# Nanobody variants against TraF

The target is the plasmid transfer protein TraF from Escherichia coli.

Target sequence: ARVNTTKSIPVGLYWTSSAPVEKGAYVLFCPPQLGVFDDAKERGYIGAGFCQGGYGYMMKRVLAAKDDAVAVADDGVRVNGELLPLSAPIKADKAGRPLPRYQSNSYTLGNSEVLLMSDVSATSFDGRYFGPINRSQIKTVIRPVITW

Starting nanobody, numbered sequentially along the chain: EVQLVESGGGLVQPGGSLTLSCAASGFTFSDYIMAWYRQAPGKKRELVAGVSSRGRTVYMDSVKGRFTISRDNAKNSVYLQMNSLRAEDTAVYYCAAIRPEMIGDVYWGQGTLVTVSS

This is the structural model for those sequences.
Amino acid sequence: ARVNTTKSIPVGLYWTSSAPVEKGAYVLFCPPQLGVFDDAKERGYIGAGFCQGGYGYMMKRVLAAKDDAVAVADDGVRVNGELLPLSAPIKADKAGRPLPRYQSNSYTLGNSEVLLMSDVSATSFDGRYFGPINRSQIKTVIRPVITW
Amino acid sequence: EVQLVESGGGLVQPGGSLTLSCAASGFTFSDYIMAWYRQAPGKKRELVAGVSSRGRTVYMDSVKGRFTISRDNAKNSVYLQMNSLRAEDTAVYYCAAIRPEMIGDVYWGQGTLVTVSS
């Protein structure tokens, strides 16, 4: 049988929302055009789609935003000094390919910065590997009924 | 190549039961949310039930208590047990696979027809 791909949100499992982008929200975003995302697309961590660079949308939660202090270390990601659950970056994916190693001392996010992560998946490809991104990359807030 | 192959549809009387199956290949099944959607003639496609990679389930209100979604990661399969079927359950049922991090990119099967009629 043939399988069709749909480039739309799967309604019922997820809903779009006009709520403001703020800490705690789930968002759809376009990955920025950087080499790390070209590699991610090639490896299948992100799909092809309508984003600039040919990337598909990603969904993550806003776990830090303006005025939050963020640090990224081998033991995990800290926001305002508090270690996020399941946030430690791993060195390689299931196929043994190296994952990016992003690290930073604590610094306070500016007006345009967001840290996008999963707080429920230890294997999420998210801000533990590429750091905060510009909030202009966010396309919409969503309300997932089911995630993991 | 990704494949989702539905089976188990057919004609059944009101009050009857059917089990739908969807066999998946071409992706890491355990990483995907699996779902059943349905579409009756002239209606929009709607979610029936979903099951996350970790086994959490969701059901539309009209099927709660009558339908059960389950998955078998070892067999790369998802199932929909449909009990106490009603005429309004008549539709083409579609298996869907969704990666949680790429929710705008849904794989669909070709569908299996369920007809509930006296």
């Amino acid at each position: 049988a043939r399988v069709n791909t749909t480039k739309s949100i799967p309604v019922g499992l997820y809903w779009t929302s006009s709520a403001p982008v703020e800490k705690g929200a789930y968002v759809l975003f376009c990955p920025p055009q950087l080499g790390v995302f070209d590699d991610a697309k090639e490896r299948g961590y992100i799909g092809a789609g309508f984003c600039q660079g040919g990337y598909g949308y990603m969904m993550k939660r806003v776990l830090a935003a303006k005025d939050d202090a963020v640090a990224v270390a081998d033991d995990g990601v800290r926001v305002n000094g508090e270690l996020l659950p399941l946030s430690a970056p791993i060195k390689a994916d299931k196929a043994g390919r190296p994952l990016p190693r992003y690290q930073s001392n604590s610094y306070t996010l500016g007006n345009s910065e967001v840290l996008l992560m999963s707080d429920v998946s230890a294997t999420s490809f998210d801000g533990r590997y590429f750091g905060p991104i510009n909030r202009s990359q966010i396309k919409t807030v969503i309300r997932p009924v089911i995630t993991w | 190549e990704v494949q989702l192959v539905e089976s188990g549809g057919g004609l059944v009387q009101p009050g009857g039961s059917l089990t739908l199956s969807c066999a998946a290949s071409g992706f890491t099944f355990s990483d995907y949310i699996m779902a059943w959607y349905r579409q009756a003639p002239g209606k929009k496609r709607e979610l029936v039930a979903g099951v996350s990679s970790r086994g959490r389930t969701v059901y539309m209100d009209s099927v709660k208590g009558r339908f059960t979604i389950s998955r078998d990661n070892a067999k790369n399969s998802v199932y929909l047990q449909m009990n106490s079927l009603r005429a309004e359950d008549t539709a083409v049922y579609y298996c869907a696979a969704i990666r949680p991090e790429m929710i705008g990119d849904v794989y669909w099967g070709q569908g299996t027809l369920v007809t509930v009629s006296s």

All structures and binding effects here, however plausible, are computed rather than measured.

Round 1. Problem: Binder I98, in CDR3, rests against target P10 and L13. What does the replacement I98V do? Solution: Predicted affinity is higher, and this variant becomes the parent sequence for the next round. V98 keeps target P10 and gives up L13, which binder I33 now reaches, while binder Q110 leaves target A1. The smaller side chain may let its neighbours settle around this hydrophobic patch.

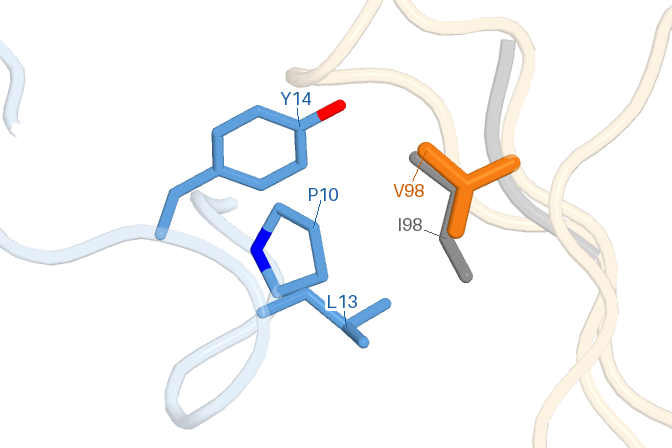
I98V beside target P10, L13 and Y14, with the old side chain gray, the new one orange and target residues blue. Here and below, any dashes link polar atoms that lie close in one sampled model; the text counts only contacts that most of the models share.

Round 2. Problem: In CDR1, binder I33 touches target L13, Y14, I146 and T147. How does its isomer fare in I33L? Solution: Computed binding goes down sharply, so I33 stays. The variant has no reliable modelled position on TraF. Since the two residues are equal in size, the site probably depends on isoleucine's branching pattern.

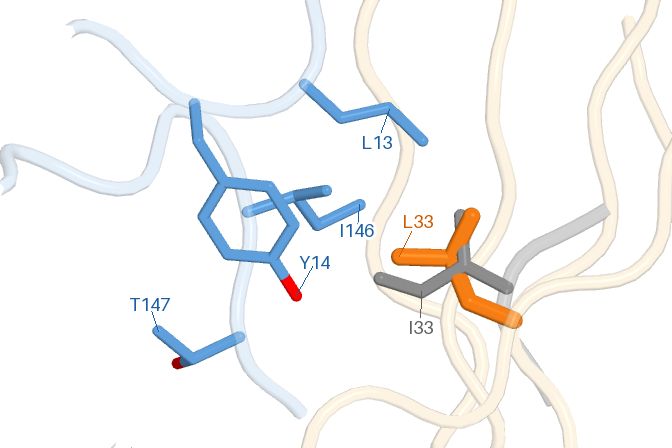
I33L with target L13, Y14, I146 and T147.

Round 3. Problem: Binder I103, in CDR3, lies against target strand residues Y14, L28 and M59. What follows from I103P? Solution: The replacement is predicted to improve binding and is kept. P103 holds all three contacts and adds target I9, while binder Y37 meets target P10. The ring may stiffen the loop in a suitable shape, outweighing the loss of backbone hydrogen bonds to target T6 and S8 and a salt bridge to target K7.

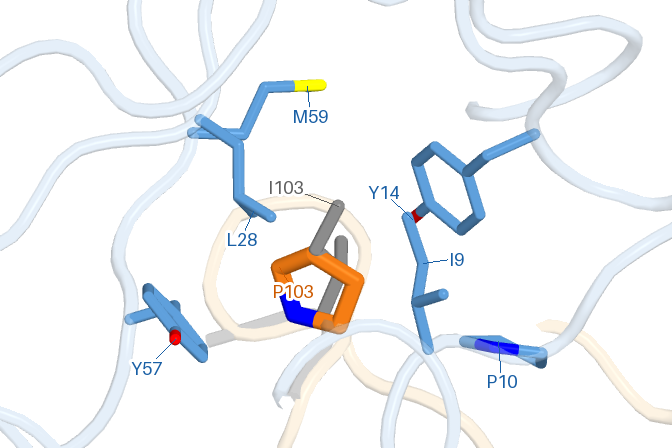
I103P among target I9, Y14, L28 and M59.

Round 4. Problem: Binder V58, in CDR2, contacts target V145 and I146. What comes of adding one carbon with V58I? Solution: Predicted affinity is probably lower, and the parent sequence stands. I58 touches the same pair. Elsewhere, hydrogen bonds appear and binder Y37 loses target P10, so the contacts offer no clear explanation.

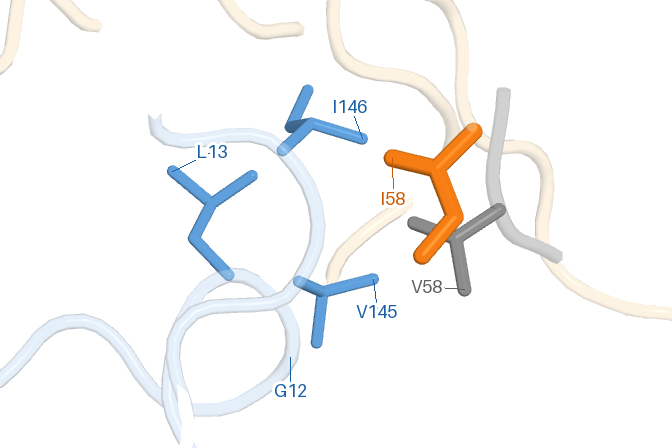
V58I near target G12, L13, V145 and I146.

Round 5. Problem: Binder P100, in CDR3, sits against target T147 and W148, and its backbone hydrogen-bonds to target Y14. How does P100M compare? Solution: It is predicted to impair binding and is dropped. M100 retains the packing but loses the bond to Y14, and binder Y37 and S52 lose target P10 and I146, respectively. New hydrogen bonds elsewhere apparently cannot make up for the shape that proline gives the loop.

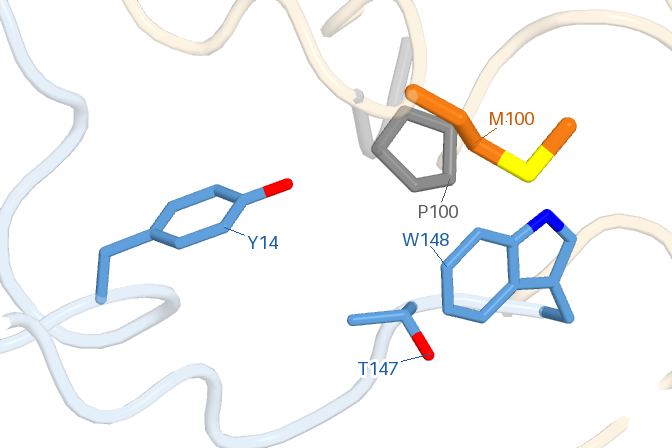
P100M with target Y14, T147 and W148.

Round 6. Problem: Binder G50, in CDR2, only grazes target L13 and I146. What happens with G50W? Solution: Predicted affinity is far lower, and glycine remains. No dependable bound arrangement emerges. A likely reason is that the gap here is too narrow for an indole ring.

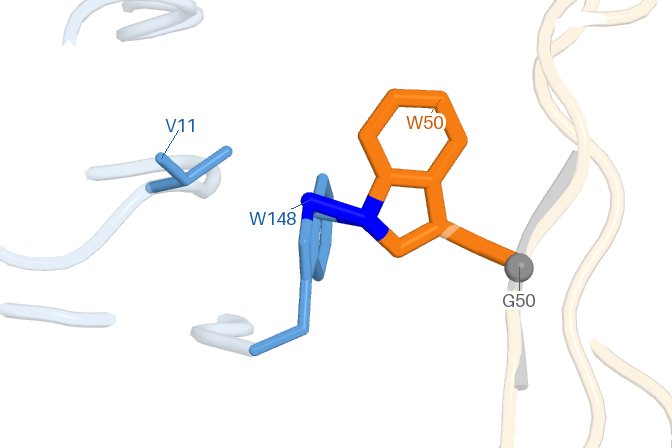
G50W with target V11 and W148, the previous binder overlaid on the new pose.

Round 7. Problem: Binder E101, in CDR3, forms a salt bridge with target K60, packs against K60 and W148, and pairs its backbone with that of target M59. What is the effect of E101V? Solution: Computed binding goes down steeply, and the replacement is discarded. The nanobody can no longer be placed with confidence. Valine cannot pair with the lysine's charge, which plausibly removes an anchor.

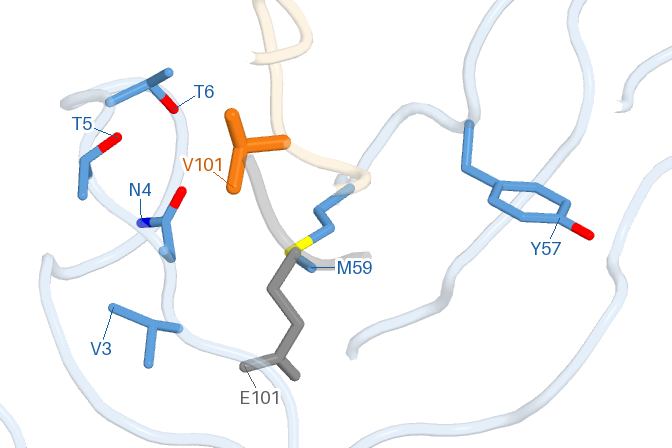
E101V with target V3, N4, T5, T6, Y57 and M59, the previous binder overlaid on the new pose.

Round 8. Problem: Binder S53, in CDR2, makes no lasting contact with TraF. Does S53T matter? Solution: Computed binding goes up, and T53 joins the parent sequence. It brushes target T147 and W148, while binder A35 gains target L13 and binder E101 hydrogen-bonds to target S124. With so little direct contact, the added methyl group may act by adjusting how the nanobody sits.

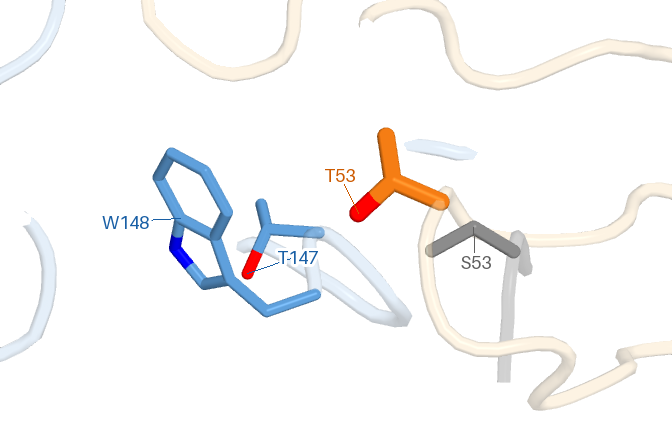
S53T beside target T147 and W148.

Round 9. Problem: Binder V58 still touches target V145 and I146. With T53 present, what does V58I do? Solution: Predicted affinity is about the same, so valine stays. I58 again keeps both partners. Gains elsewhere, including a salt bridge from binder D105 to target R2, come with the loss of binder E101's bond to target S124. Neither background shows a benefit from the extra carbon.

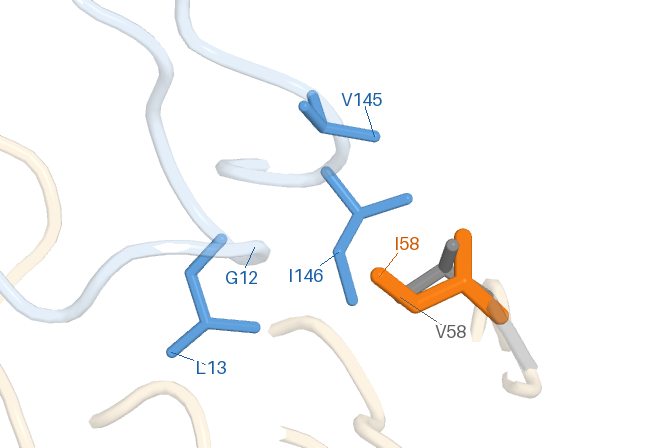
V58I alongside target G12, L13, V145 and I146.

Round 10. Problem: Binder M102, in CDR3, leans on target loop residues Y45 and I46. How does M102L fare? Solution: Computed binding is essentially unchanged, and the parent sequence keeps methionine. L102 holds target I46 and trades Y45 for M58. Hydrogen bonds form to target N4, T6 and W148, while binder Y37 loses target P10. This spot seems to accept either hydrophobic side chain.

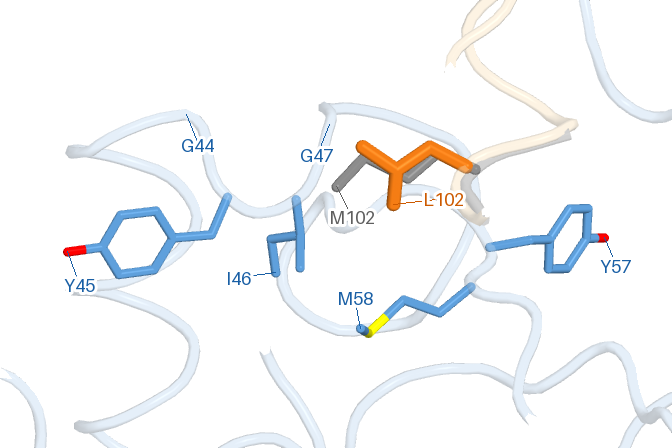
M102L with target Y45, I46 and M58.

Round 11. Problem: Binder T53 lies just within reach of target T147 and W148. What does the longer side chain of T53Q bring? Solution: It is predicted to impair binding severely, so threonine is retained. The modelled complex is too uncertain to assign contacts. As serine and threonine both fit, the position may have room only for a short side chain.

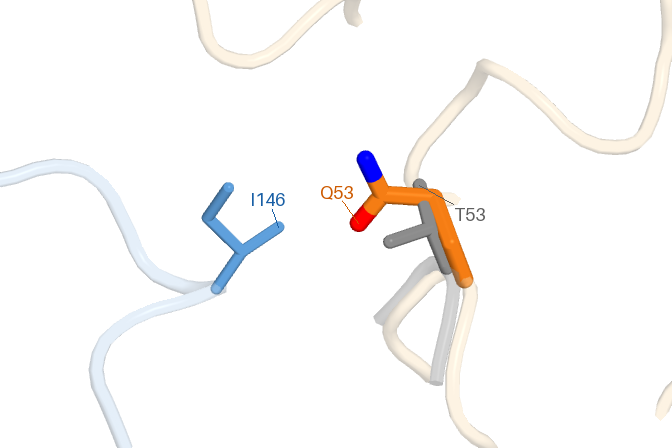
T53Q near target I146, the previous binder overlaid on the new pose.

Round 12. Problem: Binder E101 now engages target S124 as well as M59, K60 and W148. What results from E101L? Solution: Predicted affinity is much lower, and glutamate stays. L101 preserves only the backbone bond to target M59. Packing on target P10, L13 and W148 thins, though new contacts reach target R2 and K94. Together with E101V, this suggests that the site needs the carboxylate.

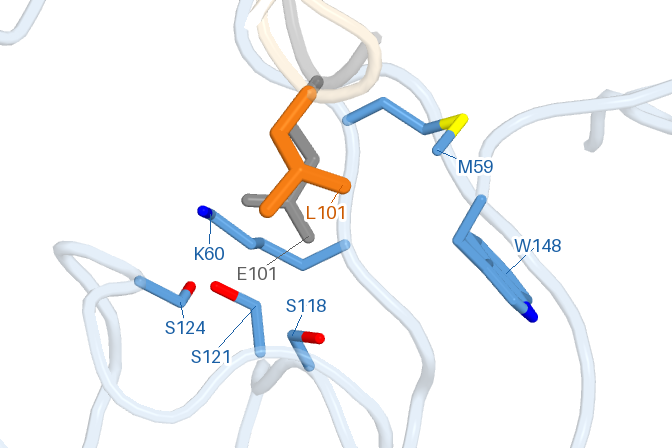
E101L among target M59, K60, S124 and W148.

Round 13. Problem: Binder R54, in CDR2, lies along target W148. What happens when R54D reverses its charge? Solution: Computed binding goes down, and arginine is kept. D54 still touches W148 and binder R56 joins it there, but binder S52 loses its hold on that tryptophan and binder I33 leaves target T147. Short, acidic aspartate may suit the aromatic ring less well and shift the neighbouring residues.

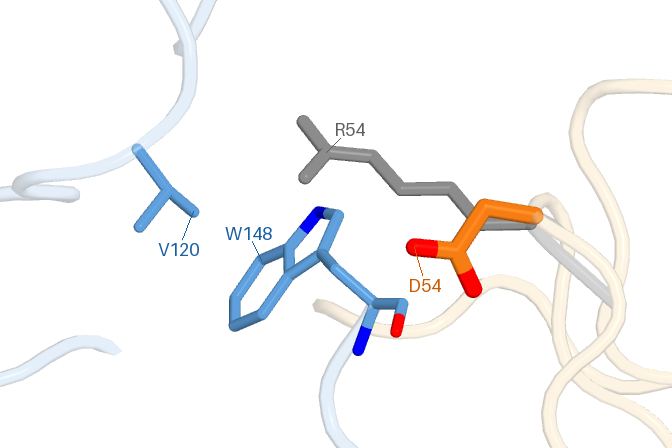
R54D beside target V120 and W148.

Round 14. Problem: Binder G104, in CDR3, makes only glancing contact with target T6 and S8. What does G104S change? Solution: Predicted affinity is slightly higher, and serine is carried forward. S104 rests against target K7, while binder V98 loses target P10. That trade may explain why the gain is small.

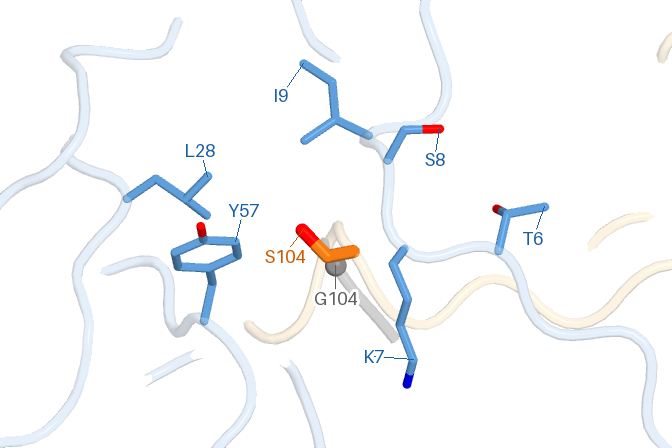
G104S with target T6, K7, S8 and I9.

The best design overall carries S53T/I98V/I103P/G104S. Its predicted affinity is far higher than that of the starting nanobody, and its interface is modelled with confidence.

Final sequence: EVQLVESGGGLVQPGGSLTLSCAASGFTFSDYIMAWYRQAPGKKRELVAGVSTRGRTVYMDSVKGRFTISRDNAKNSVYLQMNSLRAEDTAVYYCAAVRPEMPSDVYWGQGTLVTVSS

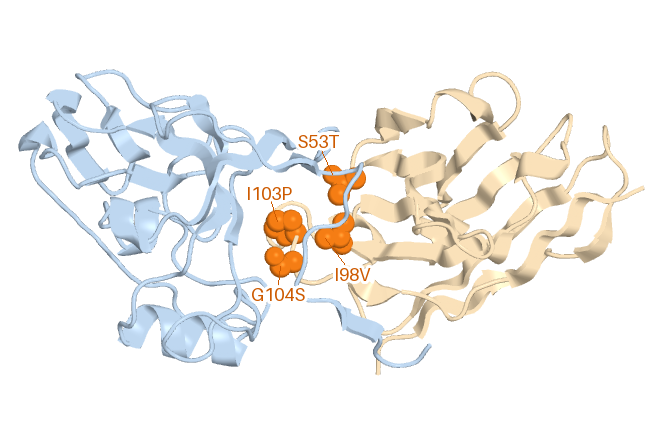
The final complex, with TraF pale blue, the nanobody pale orange and the side chains that differ from the start as orange spheres.

The predictions favor a binder that combines a charged anchor with closely fitted hydrophobic packing. In CDR3, that means glutamate at 101 facing target K60, proline at 100 against target T147 and W148, and proline at 103 over target Y14, L28 and M59. Methionine or leucine serves at 102, valine is preferred to isoleucine at 98, and serine has a slight edge over glycine at 104.

Outside CDR3, the models favor binder I33 between target L13 and I146, binder S52 and R54 on target W148, and a compact threonine at 53. Binder Y37 and L47 cover the target loop from P10 to L13, and binder V106 and W108 pair with the backbone of target T6 and N4, although none of these four is varied here. The changes predicted to impair binding, and so best avoided, are aliphatic residues at binder 101, bulk at 50 or 53, leucine at 33, methionine at 100 and aspartate at 54.